Target, a DUF559 domain-containing protein from a Hyphomonadaceae bacterium: MRNAKTQKFARSLRNSPTKAETILWKILRNLNIEKVKFRRQHPIPPYITDFAALEIKLIIEVDGATHSTEAELMYDQARTNFLVEKGFEIIRVWNDDIYKNLSGVLEYLASRISELKQTNKQTH

Starting nanobody, numbered sequentially along its chain: QVQLVESGGGLVQAGGSLRLSCAASGSFFSRDVMGWYRQAPGKQRELVAAINSRGNTGYADSVKGRFTISRDNAKNTVYLQMNSLKPGDTAVYYCNLLRRRPGGESAYWGQGTQVTVSS

Here is the predicted structure of the unmutated complex.
């Protein structure tokens, strides 16, 4: 699906994560929930995702408290619909929840990953 | 589950106007974003306009100044006022709702309404 050029660009972007993204990445990688592999800063052209588990078509986005401009509204609407139409489930996790309720975030993600893995197996 | 029903499409001459309506089966949530997409034959579906629950709007460059998105929360309805229509605006227009929840995002689509702009 991806070519070598896109893979090289994606590796370049992975070198600049936010603090909340770094915390979540460490956990996703170390906990190996249901043996699901995540990629960070994964391209699904024309977009780049924060974390993607292609096996179960799950995207996890770390979202800060930012104001929506016209450009941000249009970009986010188009991006989200594109990814959903491609069959991806998108879970947004707030920065504050990562900092202040990490156990709740992990519990929710583990439950959702397990559900998606079961569903994806049945559609194989 | 939300059902979306579009109306107001049709045939119109270039320079004319149409108003599309999208009625939702239930109330809008505070994190809902409504949008209008269009798809011409042989082309990818493109976002035309979006509006969030605070009334902030956005438009594709190709329709800016000519199209206006609005919403009526009491009627659970979103509108697209299309003025100064051009033949290039000919497409099937789809209403879209993105509903954001802690458990994920859901997208709902209407069935589409044909808009044909004759020269």
């Amino acid at each position: 699906m991806r070519n070598a050029k896109t893979q090289k660009f994606a590796r370049s972007l992975r070198n600049s994560p936010t603090k909340a993204e770094t915390i979540l990445w460490k956990i996703l990688r170390n906990l190996n929930i249901e043996k699901v592999k995540f990629r960070r800063q994964h391209p699904i052209p024309p977009y780049i995702t924060d974390f993607a588990a292609l096996e179960i078509k799950l995207i996890i986005e770390v979202d800060g408290a930012t104001h929506s401009t016209e450009a941000e509204l249009m970009y986010d609407q188009a991006r989200t619909n594109f990814l959903v139409e491609k069959g991806f489930e998108i879970i947004r996790v707030w920065n504050d929840d990562i900092y202040k309720n990490l156990s709740g975030v992990l519990e929710y993600l583990a439950s959702r990953i397990s559900e998606l893995k079961q569903t994806n197996k049945q559609t194989h | 589950q939300v059902q979306l029903v579009e109306s107001g499409g049709g045939l119109v001459q270039a320079g004319g106007s149409l108003r599309l309506s999208c009625a939702a089966s239930g109330s809008f949530f505070s994190r809902d974003v409504m949008g209008w997409y269009r798809q011409a034959p042989g082309k990818q579906r493109e976002l035309v306009a979006a509006i969030n629950s605070r009334g902030n709007t956005g438009y594709a460059d190709s329709v800016k100044g000519r199209f206006t998105i609005s919403r009526d929360n009491a009627k659970n309805t979103v509108y697209l006022q299309m003025n100064s229509l051009k033949p290039g605006d000919t497409a099937v227009y789809y209403c879209n709702l993105l509903r954001r929840r802690p458990g994920g995002e859901s997208a709902y689509w209407g069935q589409g309404t044909q808009v044909t702009v004759s020269s």

All structures and binding effects described here were computed, not measured.

## Mutant 1: positions 59, 103 and 105

Introducing serine in place of both Tyr59 and Gly103, and asparagine in place of Glu105, raised the binder's predicted affinity. In CDR3, Asn105 packed against target Thr80, giving up glutamate's salt bridge to target Arg92 and backbone pairing with Ile90. The Ser103 backbone hydrogen-bonded to target Arg112 as well as Tyr108, while position 59 kept its backbone bond to target Glu70. No single mutation could be credited, and all three entered the working design.

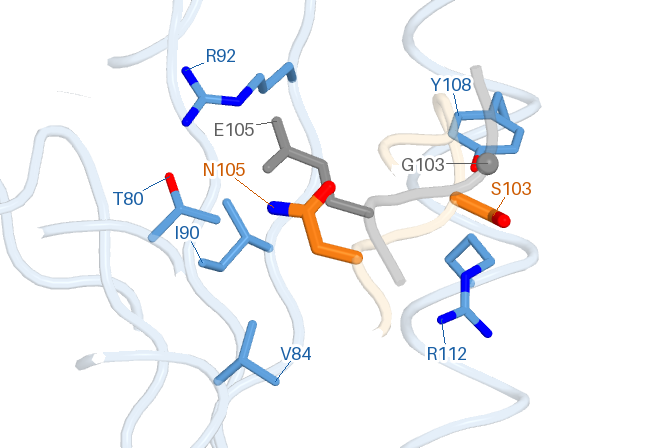
Asparagine in place of Glu105 and serine in place of Gly103 (old side chains gray, new orange), with target Thr80, Arg92, Tyr108 and Arg112 (blue). Throughout, dashed lines are the polar contacts of just the one model drawn; the discussion ignores those that don't recur across predictions.

## Mutant 2: position 54

With glutamine in place of Arg54, predicted binding was about as strong as in the working design. This CDR2 arginine had only grazed target Thr66, and glutamine made no lasting contact, so the position apparently contributed little. The mutation was not kept.

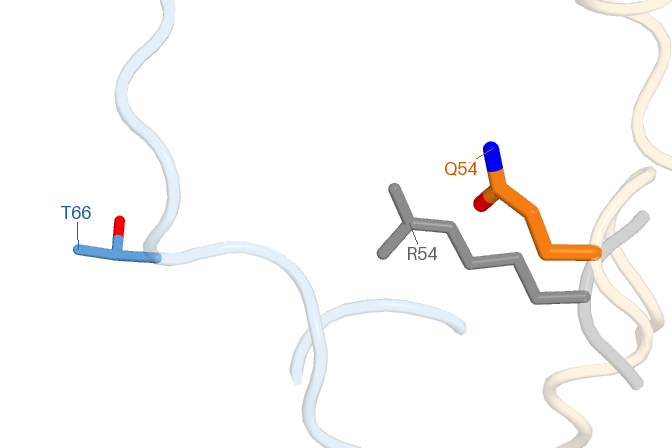
Glutamine in place of Arg54, with target Thr66.

## Mutant 3: positions 33, 96 and 105

For the mutant with threonine in place of both Val33 and Asn96, and arginine in place of Asn105, predicted binding deteriorated sharply. Val33 and Asn96 had both engaged target Gln77, Asn96 had also hydrogen-bonded to target Asn81, and Asn105 had rested on target Thr80. Disturbing this cluster may have been costly, but the mutant could not be placed reliably on the target, and it was dropped.

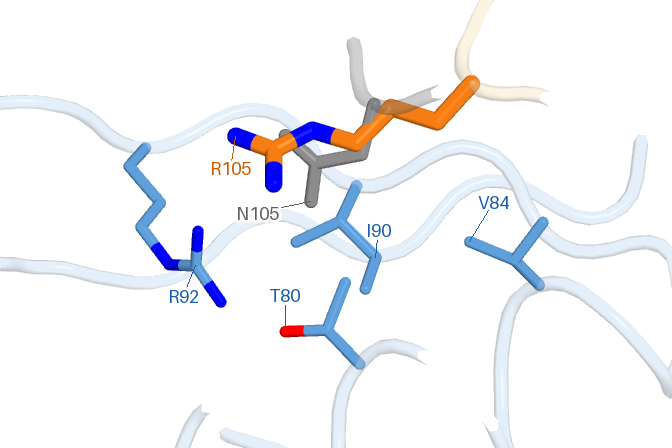
Arginine in place of Asn105, with target Thr80, Val84, Ile90 and Arg92.

## Mutant 4: positions 31, 58 and 96

Modelling valine in place of Arg31, leucine in place of Gly58 and histidine in place of Asn96 suggested much poorer binding. Arg31 had lain against target Trp94, and Gly58 had skirted target Glu70, Leu73 and Met74. No dependable complex emerged, and the mutant was discarded. Like mutant 3, it replaced Asn96, hinting that this amide mattered, though neither isolated it.

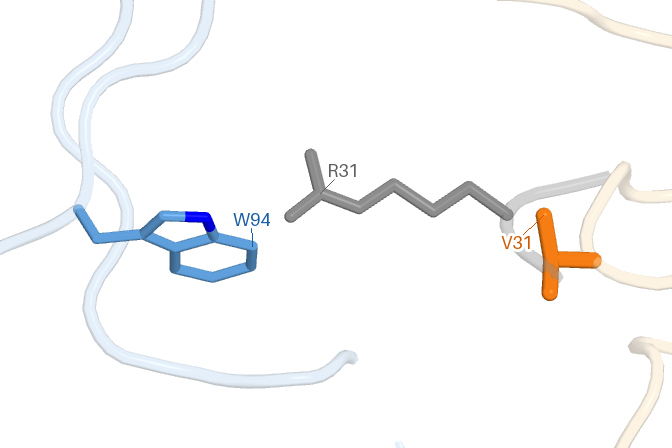
Valine in place of Arg31, overlaid on the earlier design's pose, with target Trp94.

## Mutant 5: positions 34, 51, 98 and 100

The expected effect on affinity of isoleucine in place of Met34, valine in place of Ile51, and phenylalanine in place of both Leu98 and Arg100 was negligible. Phe100 traded arginine's salt bridge to target Asp76 for packing against Thr80, Ile90 and Arg92, and Phe98 extended its packing to target Asn81. Binder Tyr37 and Asn96 lost their hydrogen bonds to that asparagine, perhaps cancelling the gains. Positions 34 and 51 made little contact, and the working design stood.

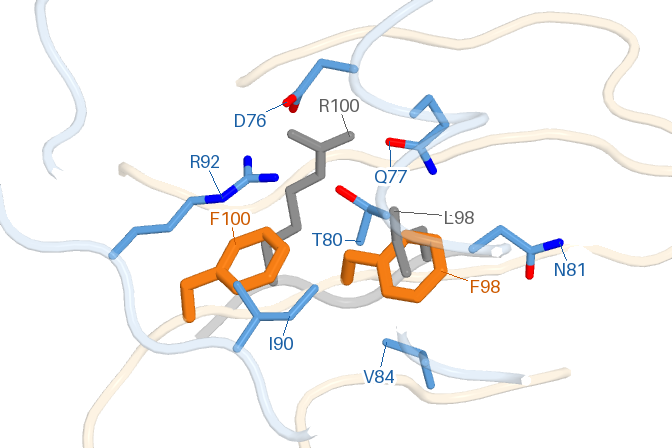
Phenylalanine in place of both Arg100 and Leu98, with target Asp76, Thr80, Asn81, Ile90 and Arg92.

## Mutant 6: positions 35, 50, 104 and 105

Introducing serine in place of Gly35, leucine in place of both Ala50 and Gly104, and glycine in place of Asn105 greatly lowered predicted affinity. Ala50 had packed against target Leu73 and Gln77, with binder Gly35 also near that glutamine. Larger residues may have crowded the target helix, but the modelled complex was too uncertain to tell. None was retained.

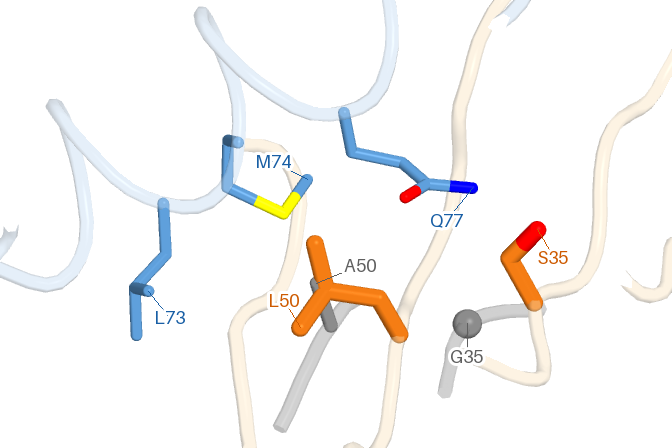
Leucine in place of Ala50 and serine in place of Gly35, with target Leu73, Met74 and Gln77.

## Mutant 7: histidine at position 56

With histidine in place of Asn56, the computed bond with the target was about as strong as in the working design. The CDR2 asparagine had brushed target Ser68 and Leu73. Histidine also reached target His67, but every contact remained faint, and asparagine stayed.

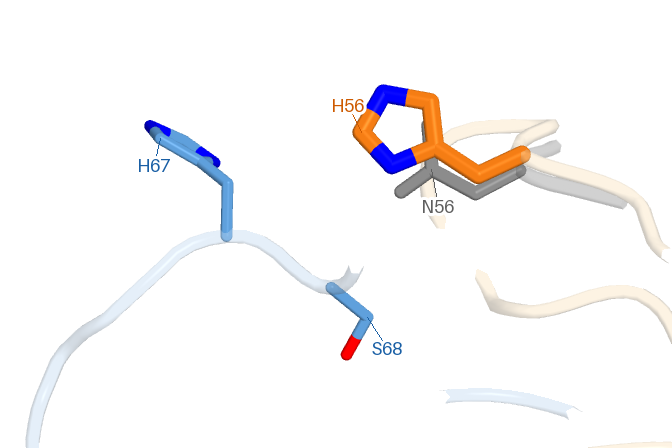
Histidine in place of Asn56, with target His67 and Ser68.

## Mutant 8: lysine at position 56

For the mutant with lysine in place of Asn56, binding was predicted to improve. Lysine hydrogen-bonded to the backbone of target Ser68 and lay against Thr69. Its long, flexible side chain probably reached a loop that asparagine and histidine had only skimmed. Elsewhere, the binder's backbone gained a hydrogen bond to target Glu89 and lost one to Tyr108. Lys56 joined the working design.

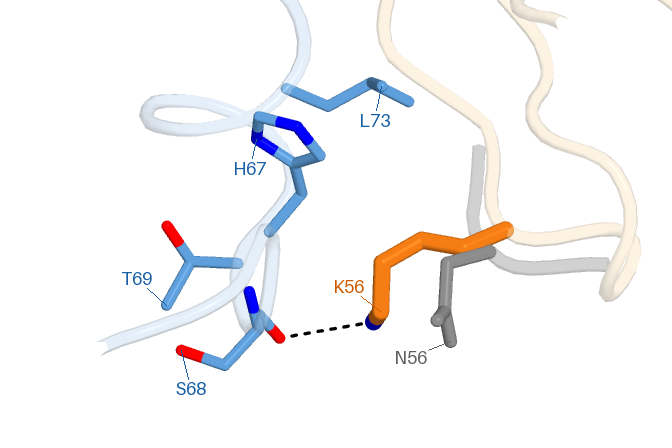
Lysine in place of Asn56, with target His67, Ser68, Thr69 and Leu73.

## Mutant 9: positions 33, 104 and 105

Modelling isoleucine in place of Val33, methionine in place of Gly104 and glutamate in place of Asn105 suggested far poorer binding. Ile33 packed against target Leu73 and Gln77 but lacked valine's backbone hydrogen bond to the latter. Met104 leaned on target Glu89, while Glu105 lost a backbone bond to that residue and restored the salt bridge to target Arg92. These plausible contacts did not explain so large a decline. The mutant was set aside.

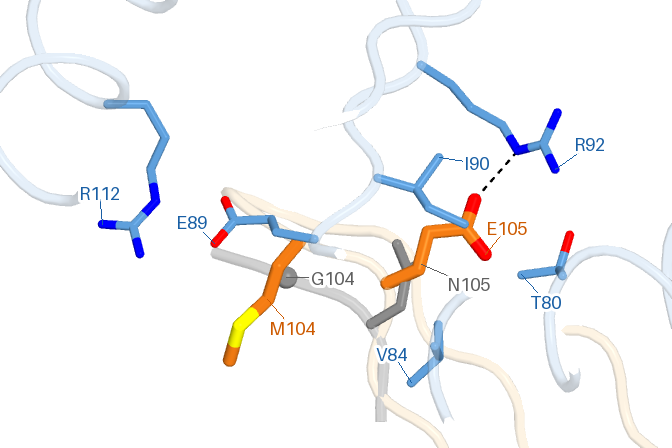
Glutamate in place of Asn105 and methionine in place of Gly104, with target Thr80, Glu89, Ile90 and Arg92.

## Mutant 10: positions 28 and 33

The predicted effect on affinity of aspartate in place of Phe28 and glutamate in place of Val33 was beneficial. Position 28 in CDR1 had no stable contact before or after. Glu33 gave up valine's hold on target Gln77 and sat near target Asp76, normally a repulsive pairing. Binder Asn52 and Lys56 gained packing on target Leu73, but other contacts were lost, leaving no clear explanation. Both mutations were carried forward.

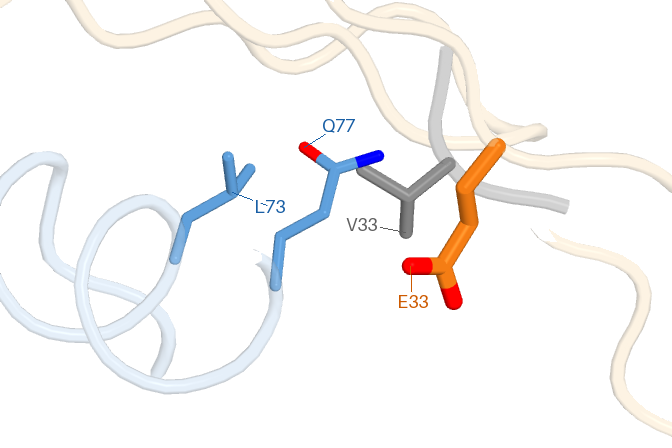
Glutamate in place of Val33, with target Leu73 and Gln77.

## Mutant 11: positions 98, 100 and 107

Introducing valine in place of both Leu98 and Ala107, and glycine in place of Arg100, lowered predicted affinity steeply. Gly100 lost arginine's salt bridge to target Asp76 and its contacts with Thr80, while position 98 shifted from target Thr80 to Asn81. New packing by Val107 on target Val84 and Glu85 apparently could not compensate, and the working design was unchanged.

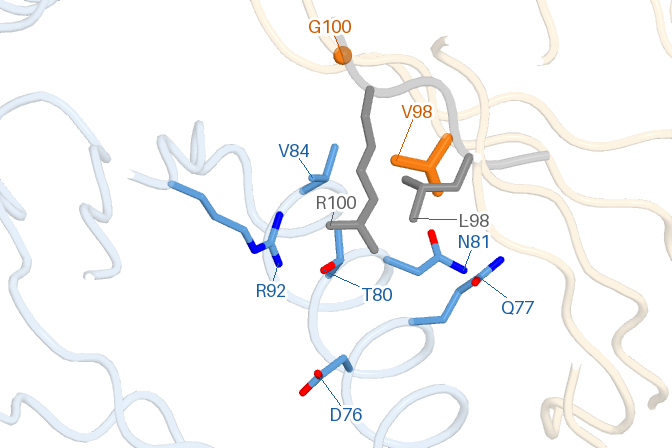
Glycine in place of Arg100 and valine in place of Leu98, with target Asp76, Thr80, Asn81 and Arg92.

## Mutant 12: positions 34, 54, 100 and 106

With leucine in place of Met34, alanine in place of Arg54, tyrosine in place of Arg100 and threonine in place of Ser106, predicted binding was stronger than in the working design. Tyr100 gave up the salt bridge to target Asp76 but removed a positive charge from beside target Arg92. It packed against target Thr80, Ile90 and Arg92, kept a hydrogen bond to Thr80 and paired backbones with Arg92.

Where serine had only grazed target Val84, Thr106, with its extra methyl group, packed against it and hydrogen-bonded to the target's Ile90 backbone. The Leu34 backbone bonded to target Gln77, binder Arg101 gained a salt bridge to target Asp97, and position 54 stayed out of contact. A closer fit of CDR3 to the target strand may explain the gain, though no mutation was tested alone. All four were adopted.

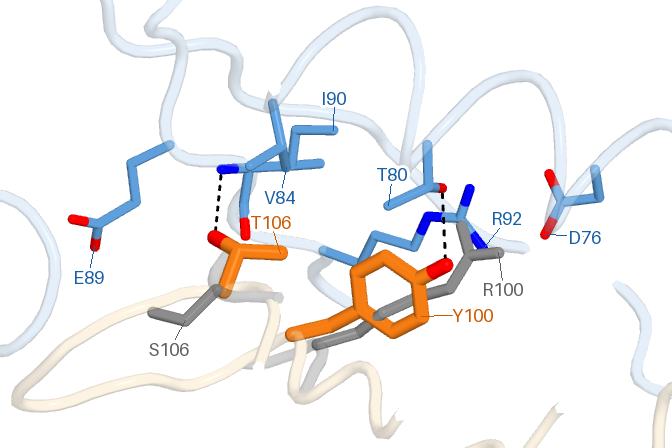
Tyrosine in place of Arg100 and threonine in place of Ser106, the old binder overlaid on the new pose, with target Thr80, Val84, Ile90 and Arg92.

## Mutant 13: positions 35, 51 and 99

For the mutant with serine in place of Gly35, phenylalanine in place of Ile51 and tyrosine in place of Arg99, computed binding deteriorated greatly. Ser35 pressed against target Gln77, which lost its hydrogen bonds to the binder backbone at positions 34 and 51. Neither new ring made lasting contact with the target. Added bulk may have dislodged the glutamine, and the mutant was dropped.

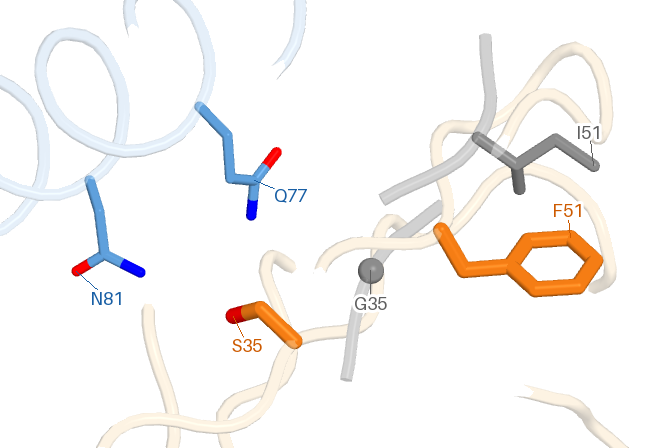
Phenylalanine in place of Ile51 and serine in place of Gly35, with target Gln77 and Asn81.

## Mutant 14: position 35

Modelling histidine in place of Gly35 suggested much poorer binding. Glycine had lightly touched target Gln77, whereas the mutant gave no trustworthy bound structure. This lone mutation implied that a ring did not fit here, possibly because the glutamine needed the space. Glycine was retained.

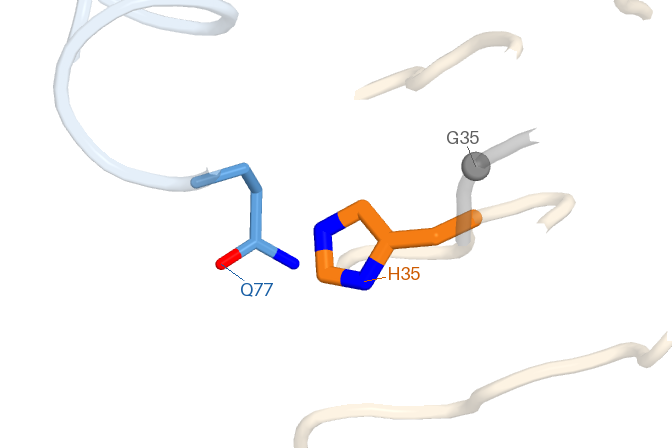
Histidine in place of Gly35, with target Gln77.

## Mutant 15: positions 35, 56 and 104

The expected effect on affinity of threonine in place of Gly35, histidine in place of Lys56 and arginine in place of Gly104 was detrimental. Binder Thr35 and Glu33 hydrogen-bonded to target Gln77, but the backbone bonds from Leu34 and Ile51 disappeared, perhaps a poor exchange. His56 packed against target Ser68, which lysine by then only brushed, and position 104 kept its backbone bond to target Arg112. The mutations were not kept.

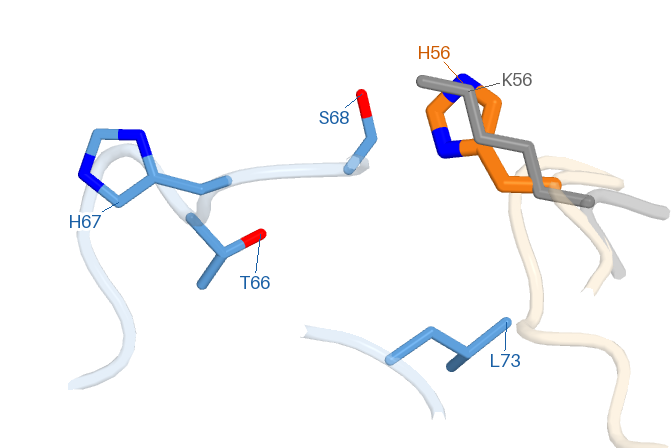
Histidine in place of Lys56, with target Thr66, His67, Ser68 and Leu73.

## Mutant 16: positions 33, 51 and 56

Introducing leucine in place of Glu33, asparagine in place of Ile51 and serine in place of Lys56 sharply lowered predicted affinity. Leu33 removed the like-charge pairing with target Asp76 and packed against Gln77, but Asn51 lost the backbone bond to that glutamine. Ser56 made only slight contact. Binder Tyr100 also lost its hydrogen bond to target Thr80 and its packing on Ile90, suggesting a wider loosening. The working design stood.

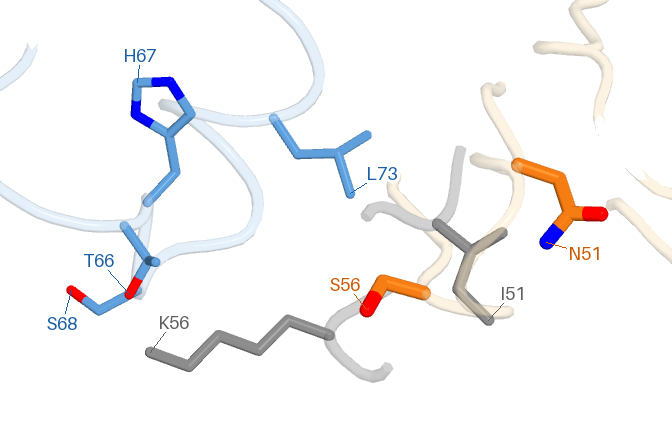
Serine in place of Lys56 and asparagine in place of Ile51, with target His67, Ser68 and Leu73.

## What the predictions favored

Mutant 12 was the best design overall, with far better predicted binding than the starting nanobody and a confidently modelled interface.

Final sequence: QVQLVESGGGLVQAGGSLRLSCAASGSDFSRDELGWYRQAPGKQRELVAAINSAGKTGSADSVKGRFTISRDNAKNTVYLQMNSLKPGDTAVYYCNLLRYRPSGNTAYWGQGTQVTVSS

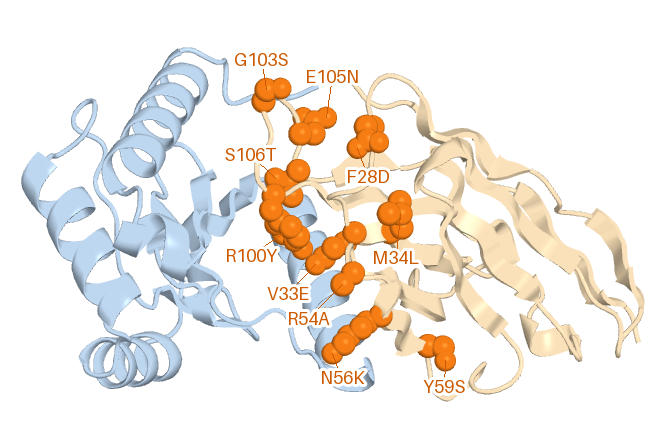
The final complex, with the target pale blue, the binder pale orange and side chains that differ from the start as orange spheres.

The predictions favored a binder that gripped the target helix around Gln77, Thr80 and Asn81 and laid CDR3 along the strand at Ile90 and Arg92. Target Gln77 bonded to the binder backbone at Leu34 and Ile51, beside small residues at 35 and 50. Binder Tyr37 and Asn96 offered polar groups to target Asn81, Leu47 and Leu98 supplied hydrophobic packing, and Lys64 formed a salt bridge with target Glu70.

In CDR3, the favored combination was an aromatic residue able to hydrogen-bond at 100, a positive charge at 101 facing target Asp97, and threonine at 106 against target Val84. In CDR2, Lys56 was the only mutation predicted to help on its own, although its contacts later faded. Binder Asp28 and Glu33 were favored together for unclear reasons.

The predictions argued most directly against bulk at binder position 35, where every mutant lacking glycine fared worse. Replacing Asn96, enlarging Ala50, putting phenylalanine or asparagine at 51 and removing the side chain at 100 also looked unfavorable, though each was tried only alongside other mutations.